Design review of a nanobody against the Dicer homolog 2 DRBM domain

The target was the DRBM domain of endoribonuclease Dicer homolog 2 from Arabidopsis thaliana.

Target sequence: TPETVKLHPVRELTELCQKWQFELSKAKDFDSFTVEVKAKEMSFAHTAKASDKKMAKKLAYKEVLNLLKN

Starting nanobody, numbered sequentially rather than by an antibody scheme: DVQLVESGGGLVQPGGSLRLSCAASGRTFSLKLMGWFRQAPGKEREFIGAINWNTESTYYALSEYGRFTISRDNSKNTLYLQMNSLRPEDTAVYYCAASLRLSSLRPERFDYWGQGTLVTVSS

Co-folded model of the target and the binder:
Amino acid sequence: TPETVKLHPVRELTELCQKWQFELSKAKDFDSFTVEVKAKEMSFAHTAKASDKKMAKKLAYKEVLNLLKN
Amino acid sequence: DVQLVESGGGLVQPGGSLRLSCAASGRTFSLKLMGWFRQAPGKEREFIGAINWNTESTYYALSEYGRFTISRDNSKNTLYLQMNSLRPEDTAVYYCAASLRLSSLRPERFDYWGQGTLVTVSS
């Protein structure tokens, strides 16, 4: 059912950027993960921090996804 | 509704720093996004950065990444823009803006605007 389907922010953001032809790139530092989005009309970066690099990545993708879905 | 008032603009030498403030008043509980834009003479209004008013996540224009920092105070009604390593190209009127919804960071998606504060970077 729809309620049992788990959404994956990394996959969802990647698919969204492919659909709209946004350029998506990333960078990692010690305790942070940065997601950059380039488009004709807007270009920005968002950085998330966490002690675990996988968590930092997930948080960064989730936040950018929430922004772009609106 | 919501009123935004910028302050802190002025004349600064190249390489200097300046902190801009934006005081929000009125029905601020409905805001979702606040940000900074600037407009130099003869140019389009340019996005600088924004903050999600609820989560405090920040977003920065790629061209200004690293030199400018957005923050808010404990009261959550004042937005700051810290500008470092200023250059003559940063001369512009700086605007605070706010939106009732998360948006694509374009100026037409912001519902409220301040009057602007002038920043001049010159020897």

All structures and binding effects described here came from computation, not measurement.

The first step, Y59R with S104N, amounted to a predicted downgrade in binding. The binder's Tyr59, in CDR2, had rested against the target's Phe44, His46, Glu63 and Leu67 and hydrogen-bonded to Glu63, while Ser104 in CDR3 only grazed target Met42. The variant could not be placed reliably. Trading a ring for a charge on this largely nonpolar patch was the likelier cause, though the changes were not separated.

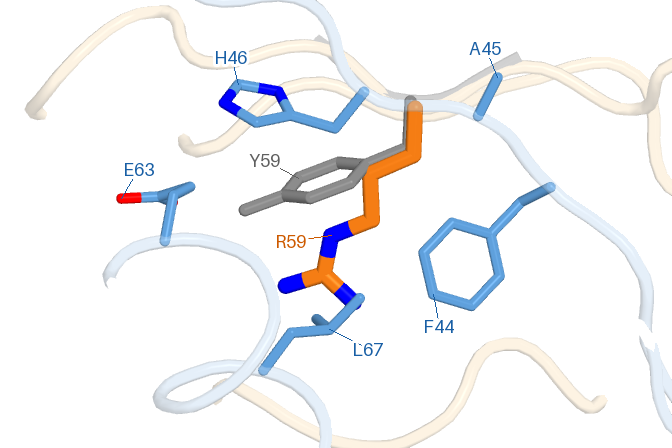
Y59R laid onto the earlier design's pose near target Phe44, His46, Glu63 and Leu67, with the old side chain gray, the new one orange and target residues blue. Dashes in these pictures mark polar contacts in a single prediction; the text goes by what most predictions agree on, which may be fewer bonds.

Next came S57K, which worsened predicted binding. The binder's Ser57, in CDR2, had sat against target Glu63. Lysine might have paired with that acid, but no dependable binding mode emerged, suggesting that a long side chain fitted poorly here. The starting design remained the running best.

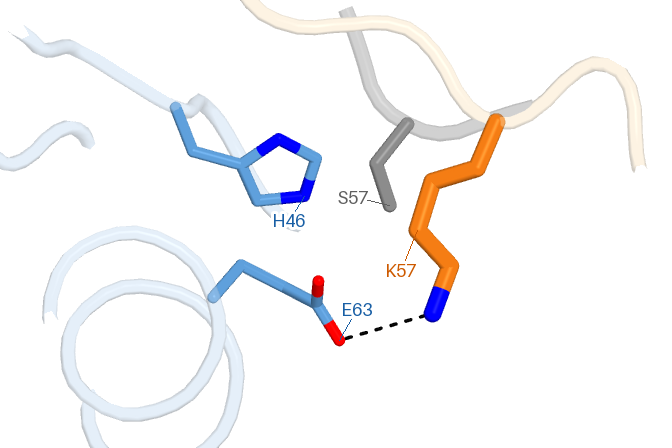
S57K beside target His46 and Glu63.

With S103G introduced, predicted affinity rose. Ser103 in the binder's CDR3 had only brushed target Leu67, whereas Gly103 formed a backbone-to-backbone hydrogen bond with it. Glycine allows backbone angles that other residues resist, which probably let the loop meet the end of the target helix. Although binder Asn52 lost its hydrogen bond to target Glu63, this became the running best.

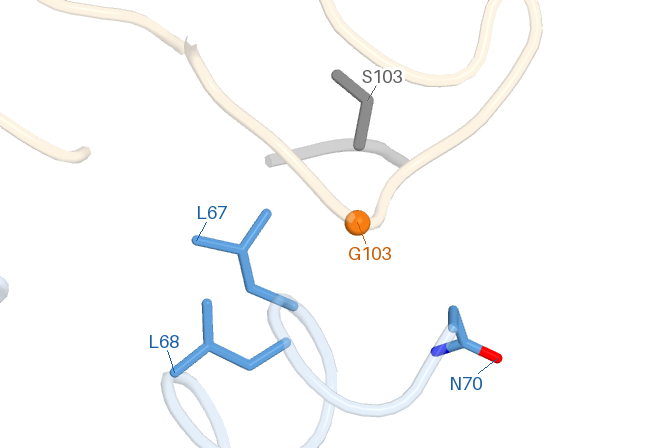
S103G beside target Leu67, Leu68 and Asn70.

Introducing S57N and Y59H brought a steep decline in predicted binding. In the running best, Ser57 hydrogen-bonded to target Glu63, and Tyr59 lay against target Phe44, His46 and Leu67. The variant had no trustworthy placement and was dropped. A smaller, more polar histidine may have covered the patch poorly, or asparagine may have crowded the acid.

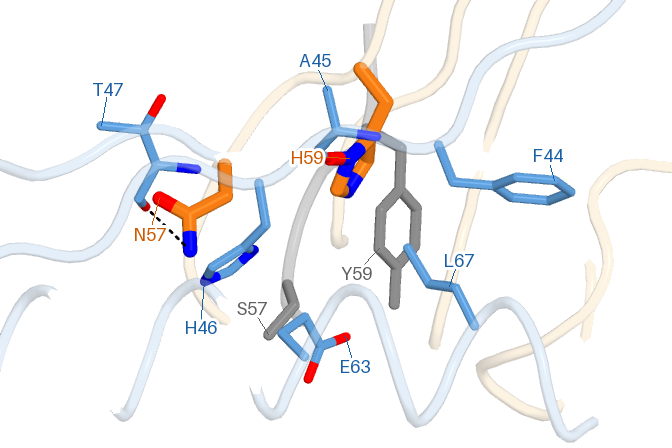
Y59H and S57N near target Phe44, His46, Glu63 and Leu67.

Once the binder acquired G103S and R106Q, the modelled complex was less stable. Restoring serine removed the backbone bond to target Leu67, and binder Ser57 lost its hydrogen bond to target Glu63. In CDR3, Arg106 had touched target Glu41 and Met42, while Gln106 reached only Glu41. Undoing the glycine could have been enough to explain the result, so the effect of glutamine stayed uncertain.

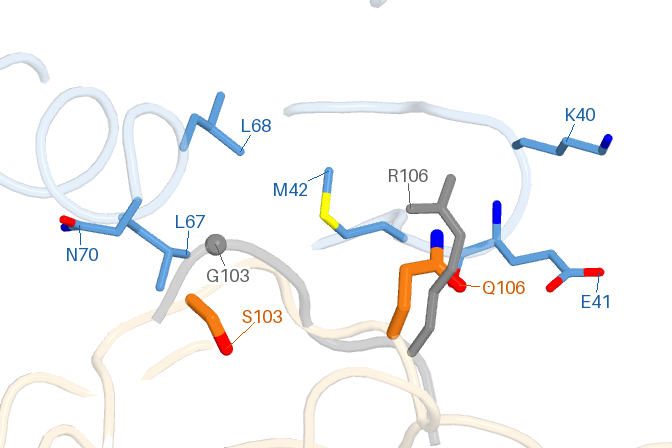
R106Q and G103S near target Glu41, Met42, Leu67 and Asn70.

Against the running best, G103S with F110Y was predicted to bind more weakly. Neither phenylalanine nor tyrosine at CDR3 position 110 kept steady contact with the target. The backbone bond to target Leu67 disappeared again, as did the bond from binder Ser57 to target Glu63, which pointed to the loss of glycine as the likely cost.

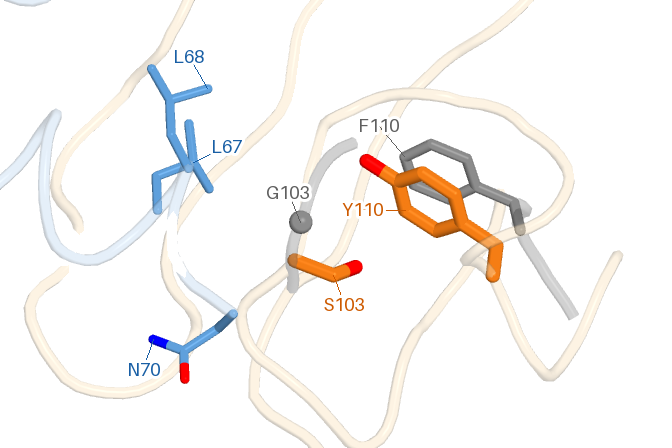
G103S and F110Y, with target Leu67, Leu68 and Asn70.

The pair L102G and R106G counted as a downgrade in computed binding. Leu102 in the binder's CDR3 had leaned on target Leu67 and Asn70, which Gly102 scarcely reached, and Gly106 gave up arginine's contacts with target Glu41 and Met42. Glycine at these positions removed contact surface and may also have left the loop too mobile.

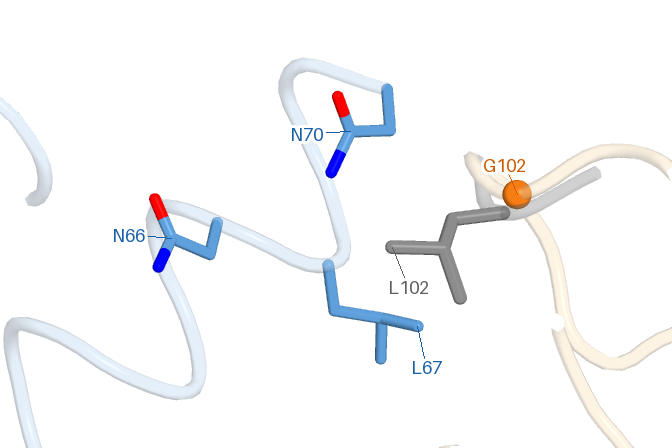
L102G beside target Asn66, Leu67 and Asn70.

The next step combined T58W and G103F, which made predicted binding far worse. Both original binder residues had bonded through the backbone, Thr58 in CDR2 to target His46 and Gly103 to target Leu67. No reliable complex was found. Bulky rings may have disturbed these close approaches, but the blame could not be divided between them.

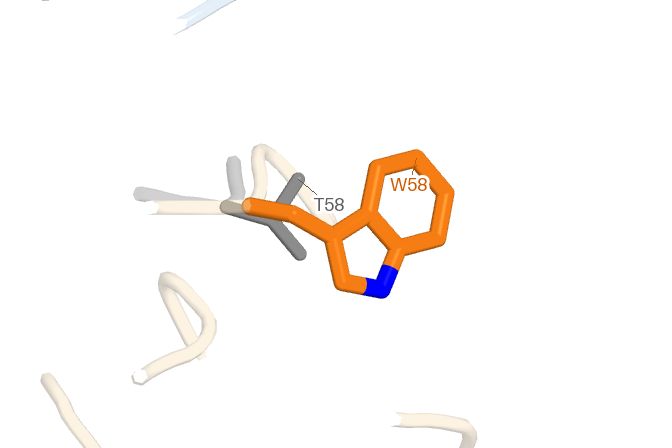
T58W, with no target residue close enough to be drawn.

With S57D and T58L in place, predicted affinity fell sharply, and the binder's position became uncertain. Ser57 had hydrogen-bonded to target Glu63, so aspartate would have put one negative charge beside another. That repulsion was a plausible cause, although leucine might also have unsettled the backbone bond from position 58 to target His46.

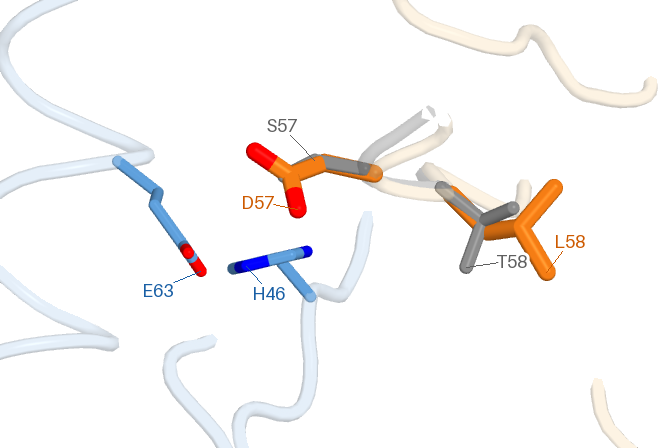
S57D and T58L near target His46 and Glu63.

Introducing T55K and G103N produced a decline in modelled binding. In CDR2, Lys55 made a salt bridge to target Glu63, which Thr55 had hardly touched, and framework Leu62 gained a backbone bond to target Ser43. However, Asn103 lost the backbone bond to target Leu67, binder Leu102 came off that same residue, and binder Ser57 left Glu63. These losses apparently outweighed the gains, and the S103G design remained the running best.

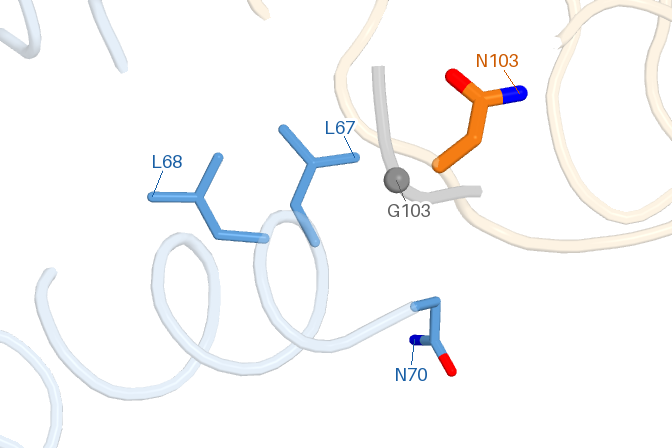
G103N beside target Leu67, Leu68 and Asn70.

When the binder took on Y59F and R106I, the complex was predicted to be more stable. Phe59 kept tyrosine's contacts with target Phe44, His46 and Leu67 and added Glu63 and Val64, perhaps because the ring settled closer without its hydroxyl. Ile106 retained contact with target Glu41 but not Met42. Elsewhere, binder Thr55 gained packing and a hydrogen bond with target Glu63, and binder Glu108 no longer sat near the like charge of target Glu41. Neither change could be credited alone, and both were carried forward.

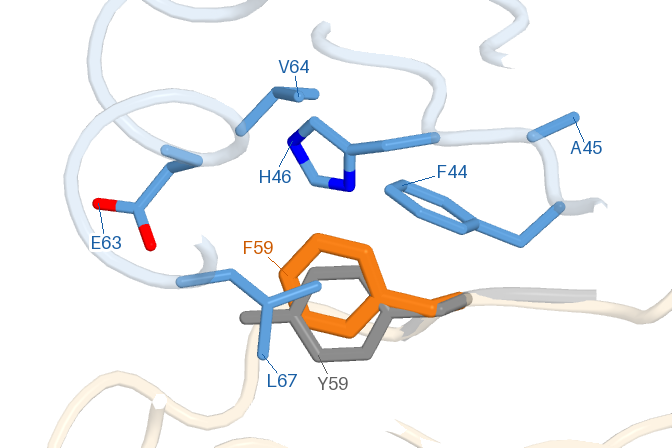
Y59F among target Phe44, His46, Glu63, Val64 and Leu67.

N52S with I106H represented a large predicted downgrade. The binder's Asn52, in CDR2, had lightly touched target Glu63 and Asn66, while Ser52 made no lasting contact. His106 lay against target Glu41 as isoleucine had, and binder Leu102 lost contact with target Asn66. These modest differences did not explain the size of the drop.

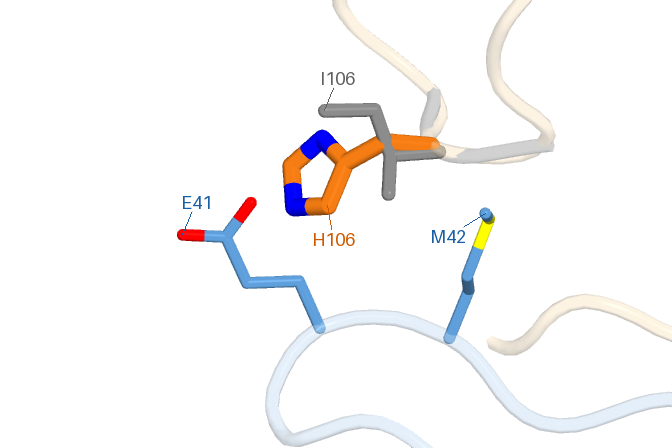
I106H beside target Glu41 and Met42.

Then came R101T and S104R, which improved predicted binding. Ser104 had only skimmed target Met42 and Leu67, but Arg104 lay against Phe22 and Met42 and formed a salt bridge with Glu41. Arginine seemed well suited, offering a long stem to the nonpolar residues and a positive tip to the acid. Leu33 in CDR1 also gained contact with target Leu67, while Phe59 lost contact with target Glu63. CDR3 position 101 had no steady contact before or after, though an indirect contribution remained possible. Both changes entered the running best.

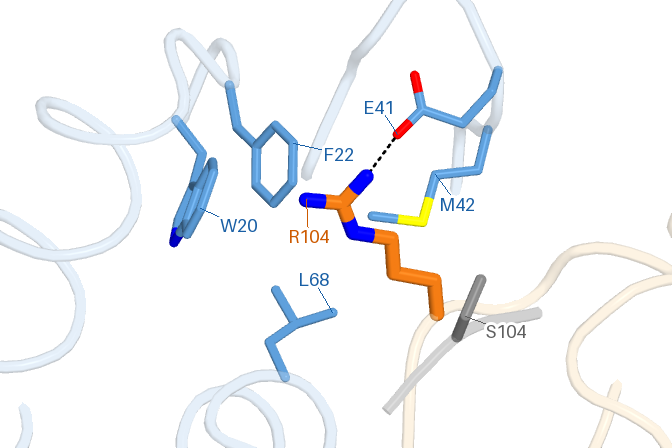
S104R near target Trp20, Phe22, Glu41 and Met42.

With L102V and I106L introduced, computed affinity fell. The binder's Leu102 had spanned target Asn66, Leu67 and Asn70, whereas the shorter valine reached only Leu67. Leu106 preserved the contact with target Glu41. Reduced reach at position 102 was one possible cause, but the altered shape at 106 could also have mattered.

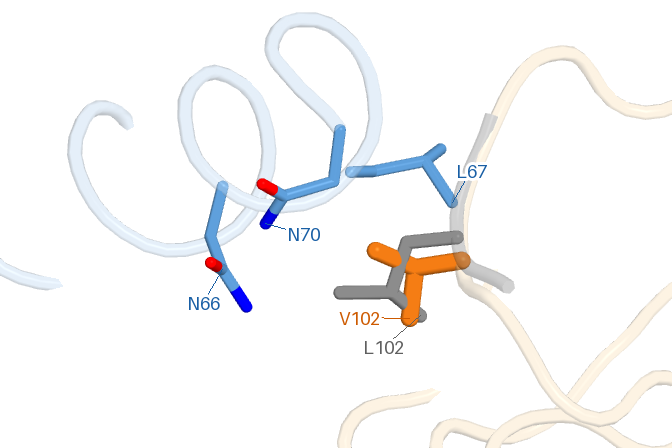
L102V beside target Asn66, Leu67 and Asn70.

Introducing L102Y alone gave no clear shift in predicted binding. Like valine, Tyr102 kept target Leu67 and lost Asn66 and Asn70. This time, binder Asn52 gained a hydrogen bond to target Glu63 and binder Phe59 regained contact with it, which may have compensated. Leucine was retained.

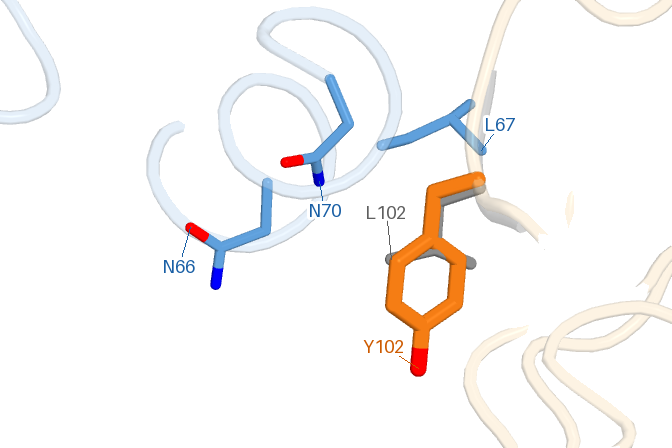
L102Y beside target Asn66, Leu67 and Asn70.

Once the binder acquired F59L, the modelled complex was much less stable. Phe59 had covered target Phe44, His46, Val64 and Leu67, and with leucine no convincing arrangement was found. This single change suggested that hydrophobicity was not enough, and that the patch needed the breadth of an aromatic ring.

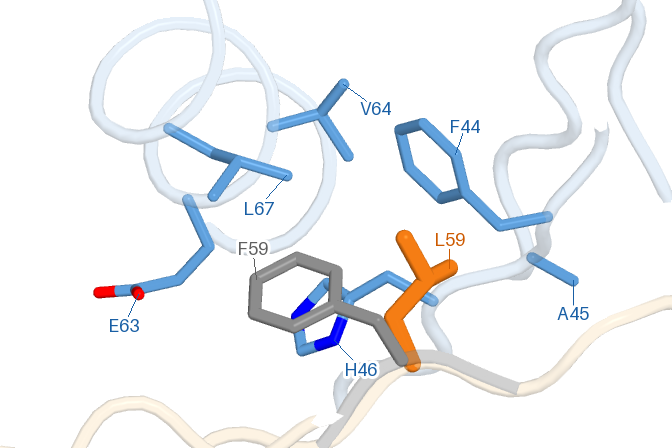
F59L laid onto the earlier design's pose near target Phe44, His46, Val64 and Leu67.

Compared with the running best, L105F with I106H was far weaker in predicted binding. In CDR3, Phe105 still met target Phe44 and Leu67, and His106 still met Glu41. Binder Leu62 gained a backbone bond to target Ser43, but binder Leu33 and Leu102 both lost target Leu67, and Leu102 also lost Asn66. The larger ring may have pushed its neighbors away, although His106 had already appeared in another large drop and could have contributed.

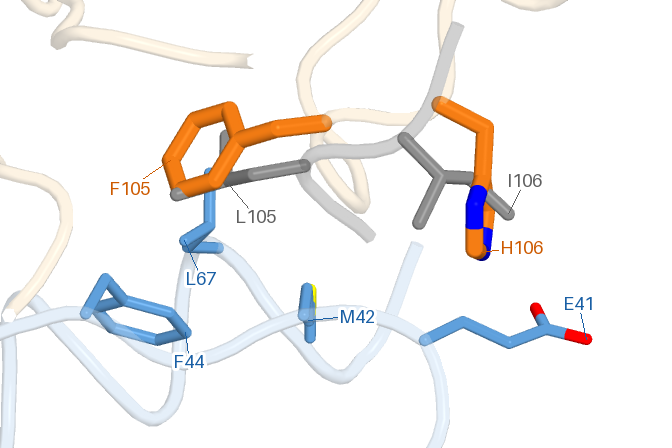
L105F and I106H near target Glu41, Met42, Phe44 and Leu67.

L102V with L105P amounted to a severe downgrade in predicted binding. Pro105 touched target Met42 instead of Phe44 and Leu67, and Val102 only grazed target Leu67 and Asn70. Binder Gly103 lost its backbone bond to Leu67, and binder Arg104 came off target Phe22. Proline's constrained backbone probably reshaped the loop, though its effect was not isolated.

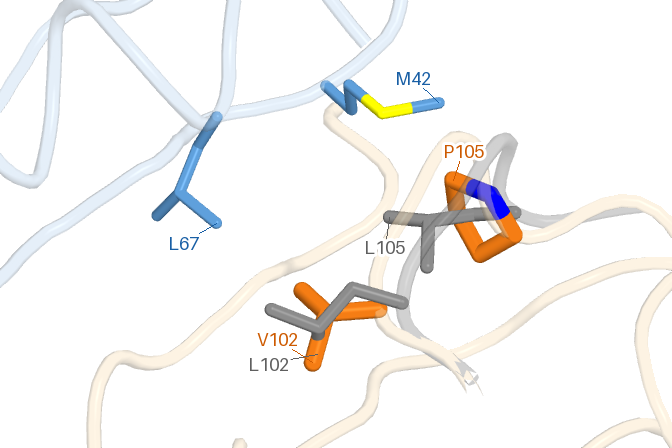
L102V and L105P near target Met42 and Leu67, with the old binder laid onto the new pose.

Next was T55K alone, which left predicted binding about the same. The binder's Thr55 had touched and hydrogen-bonded to target Glu63, and Lys55 replaced this with a salt bridge. One polar interaction apparently stood in for another, so threonine stayed.

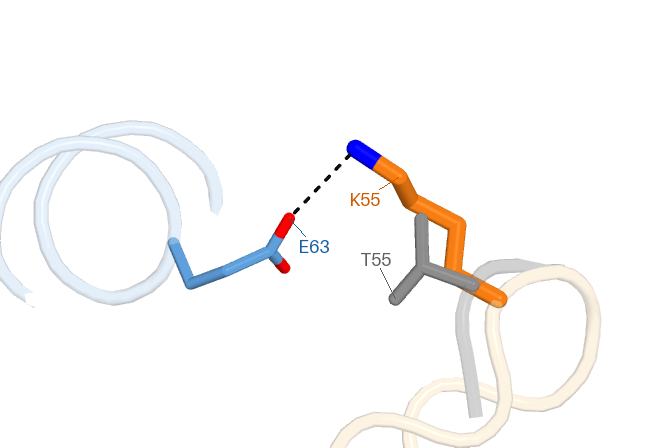
T55K beside target Glu63.

The best design overall carried Y59F, R101T, S103G, S104R and R106I. It was predicted to bind far better than the starting nanobody, and its interface was modelled with confidence.

Final sequence: DVQLVESGGGLVQPGGSLRLSCAASGRTFSLKLMGWFRQAPGKEREFIGAINWNTESTFYALSEYGRFTISRDNSKNTLYLQMNSLRPEDTAVYYCAASLTLGRLIPERFDYWGQGTLVTVSS

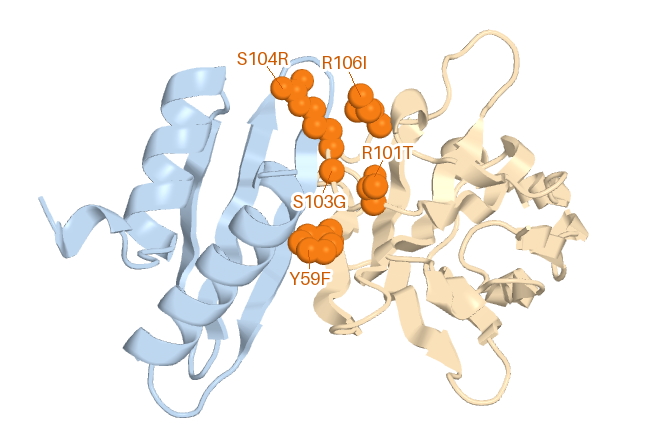
The whole final complex, with the target pale blue, the binder pale orange and the side chains that differ from the start as orange spheres.

The predictions favored a binder that covered the target's nonpolar surface around Phe44, Val64 and Leu67. Binder position 59 did best with a broad aromatic ring, phenylalanine in the best design, supported by leucines at 33, 102 and 105. Tyrosine was also tolerated at 102. Glycine at 103, the only gain traced to a single change, allowed a backbone bond to target Leu67. Along the target's strand, binder Thr58 and Tyr60 made backbone bonds to His46 and Ala45, while framework Leu62 and Tyr65 added packing; of these four, only Thr58 was ever varied.

Around that core, the predictions favored a small hydroxyl at binder position 57 and either threonine or lysine at 55, both facing target Glu63. Near target Glu41 they favored arginine at 104 and isoleucine at 106, though each arrived with a second change. The clearest things to avoid were leucine at 59, lysine at 57 and giving up Gly103. Paired changes also argued, less directly, against arginine or histidine at 59, aspartate or asparagine at 57, larger residues at 58, shorter ones at 102, phenylalanine or proline at 105, and histidine at 106.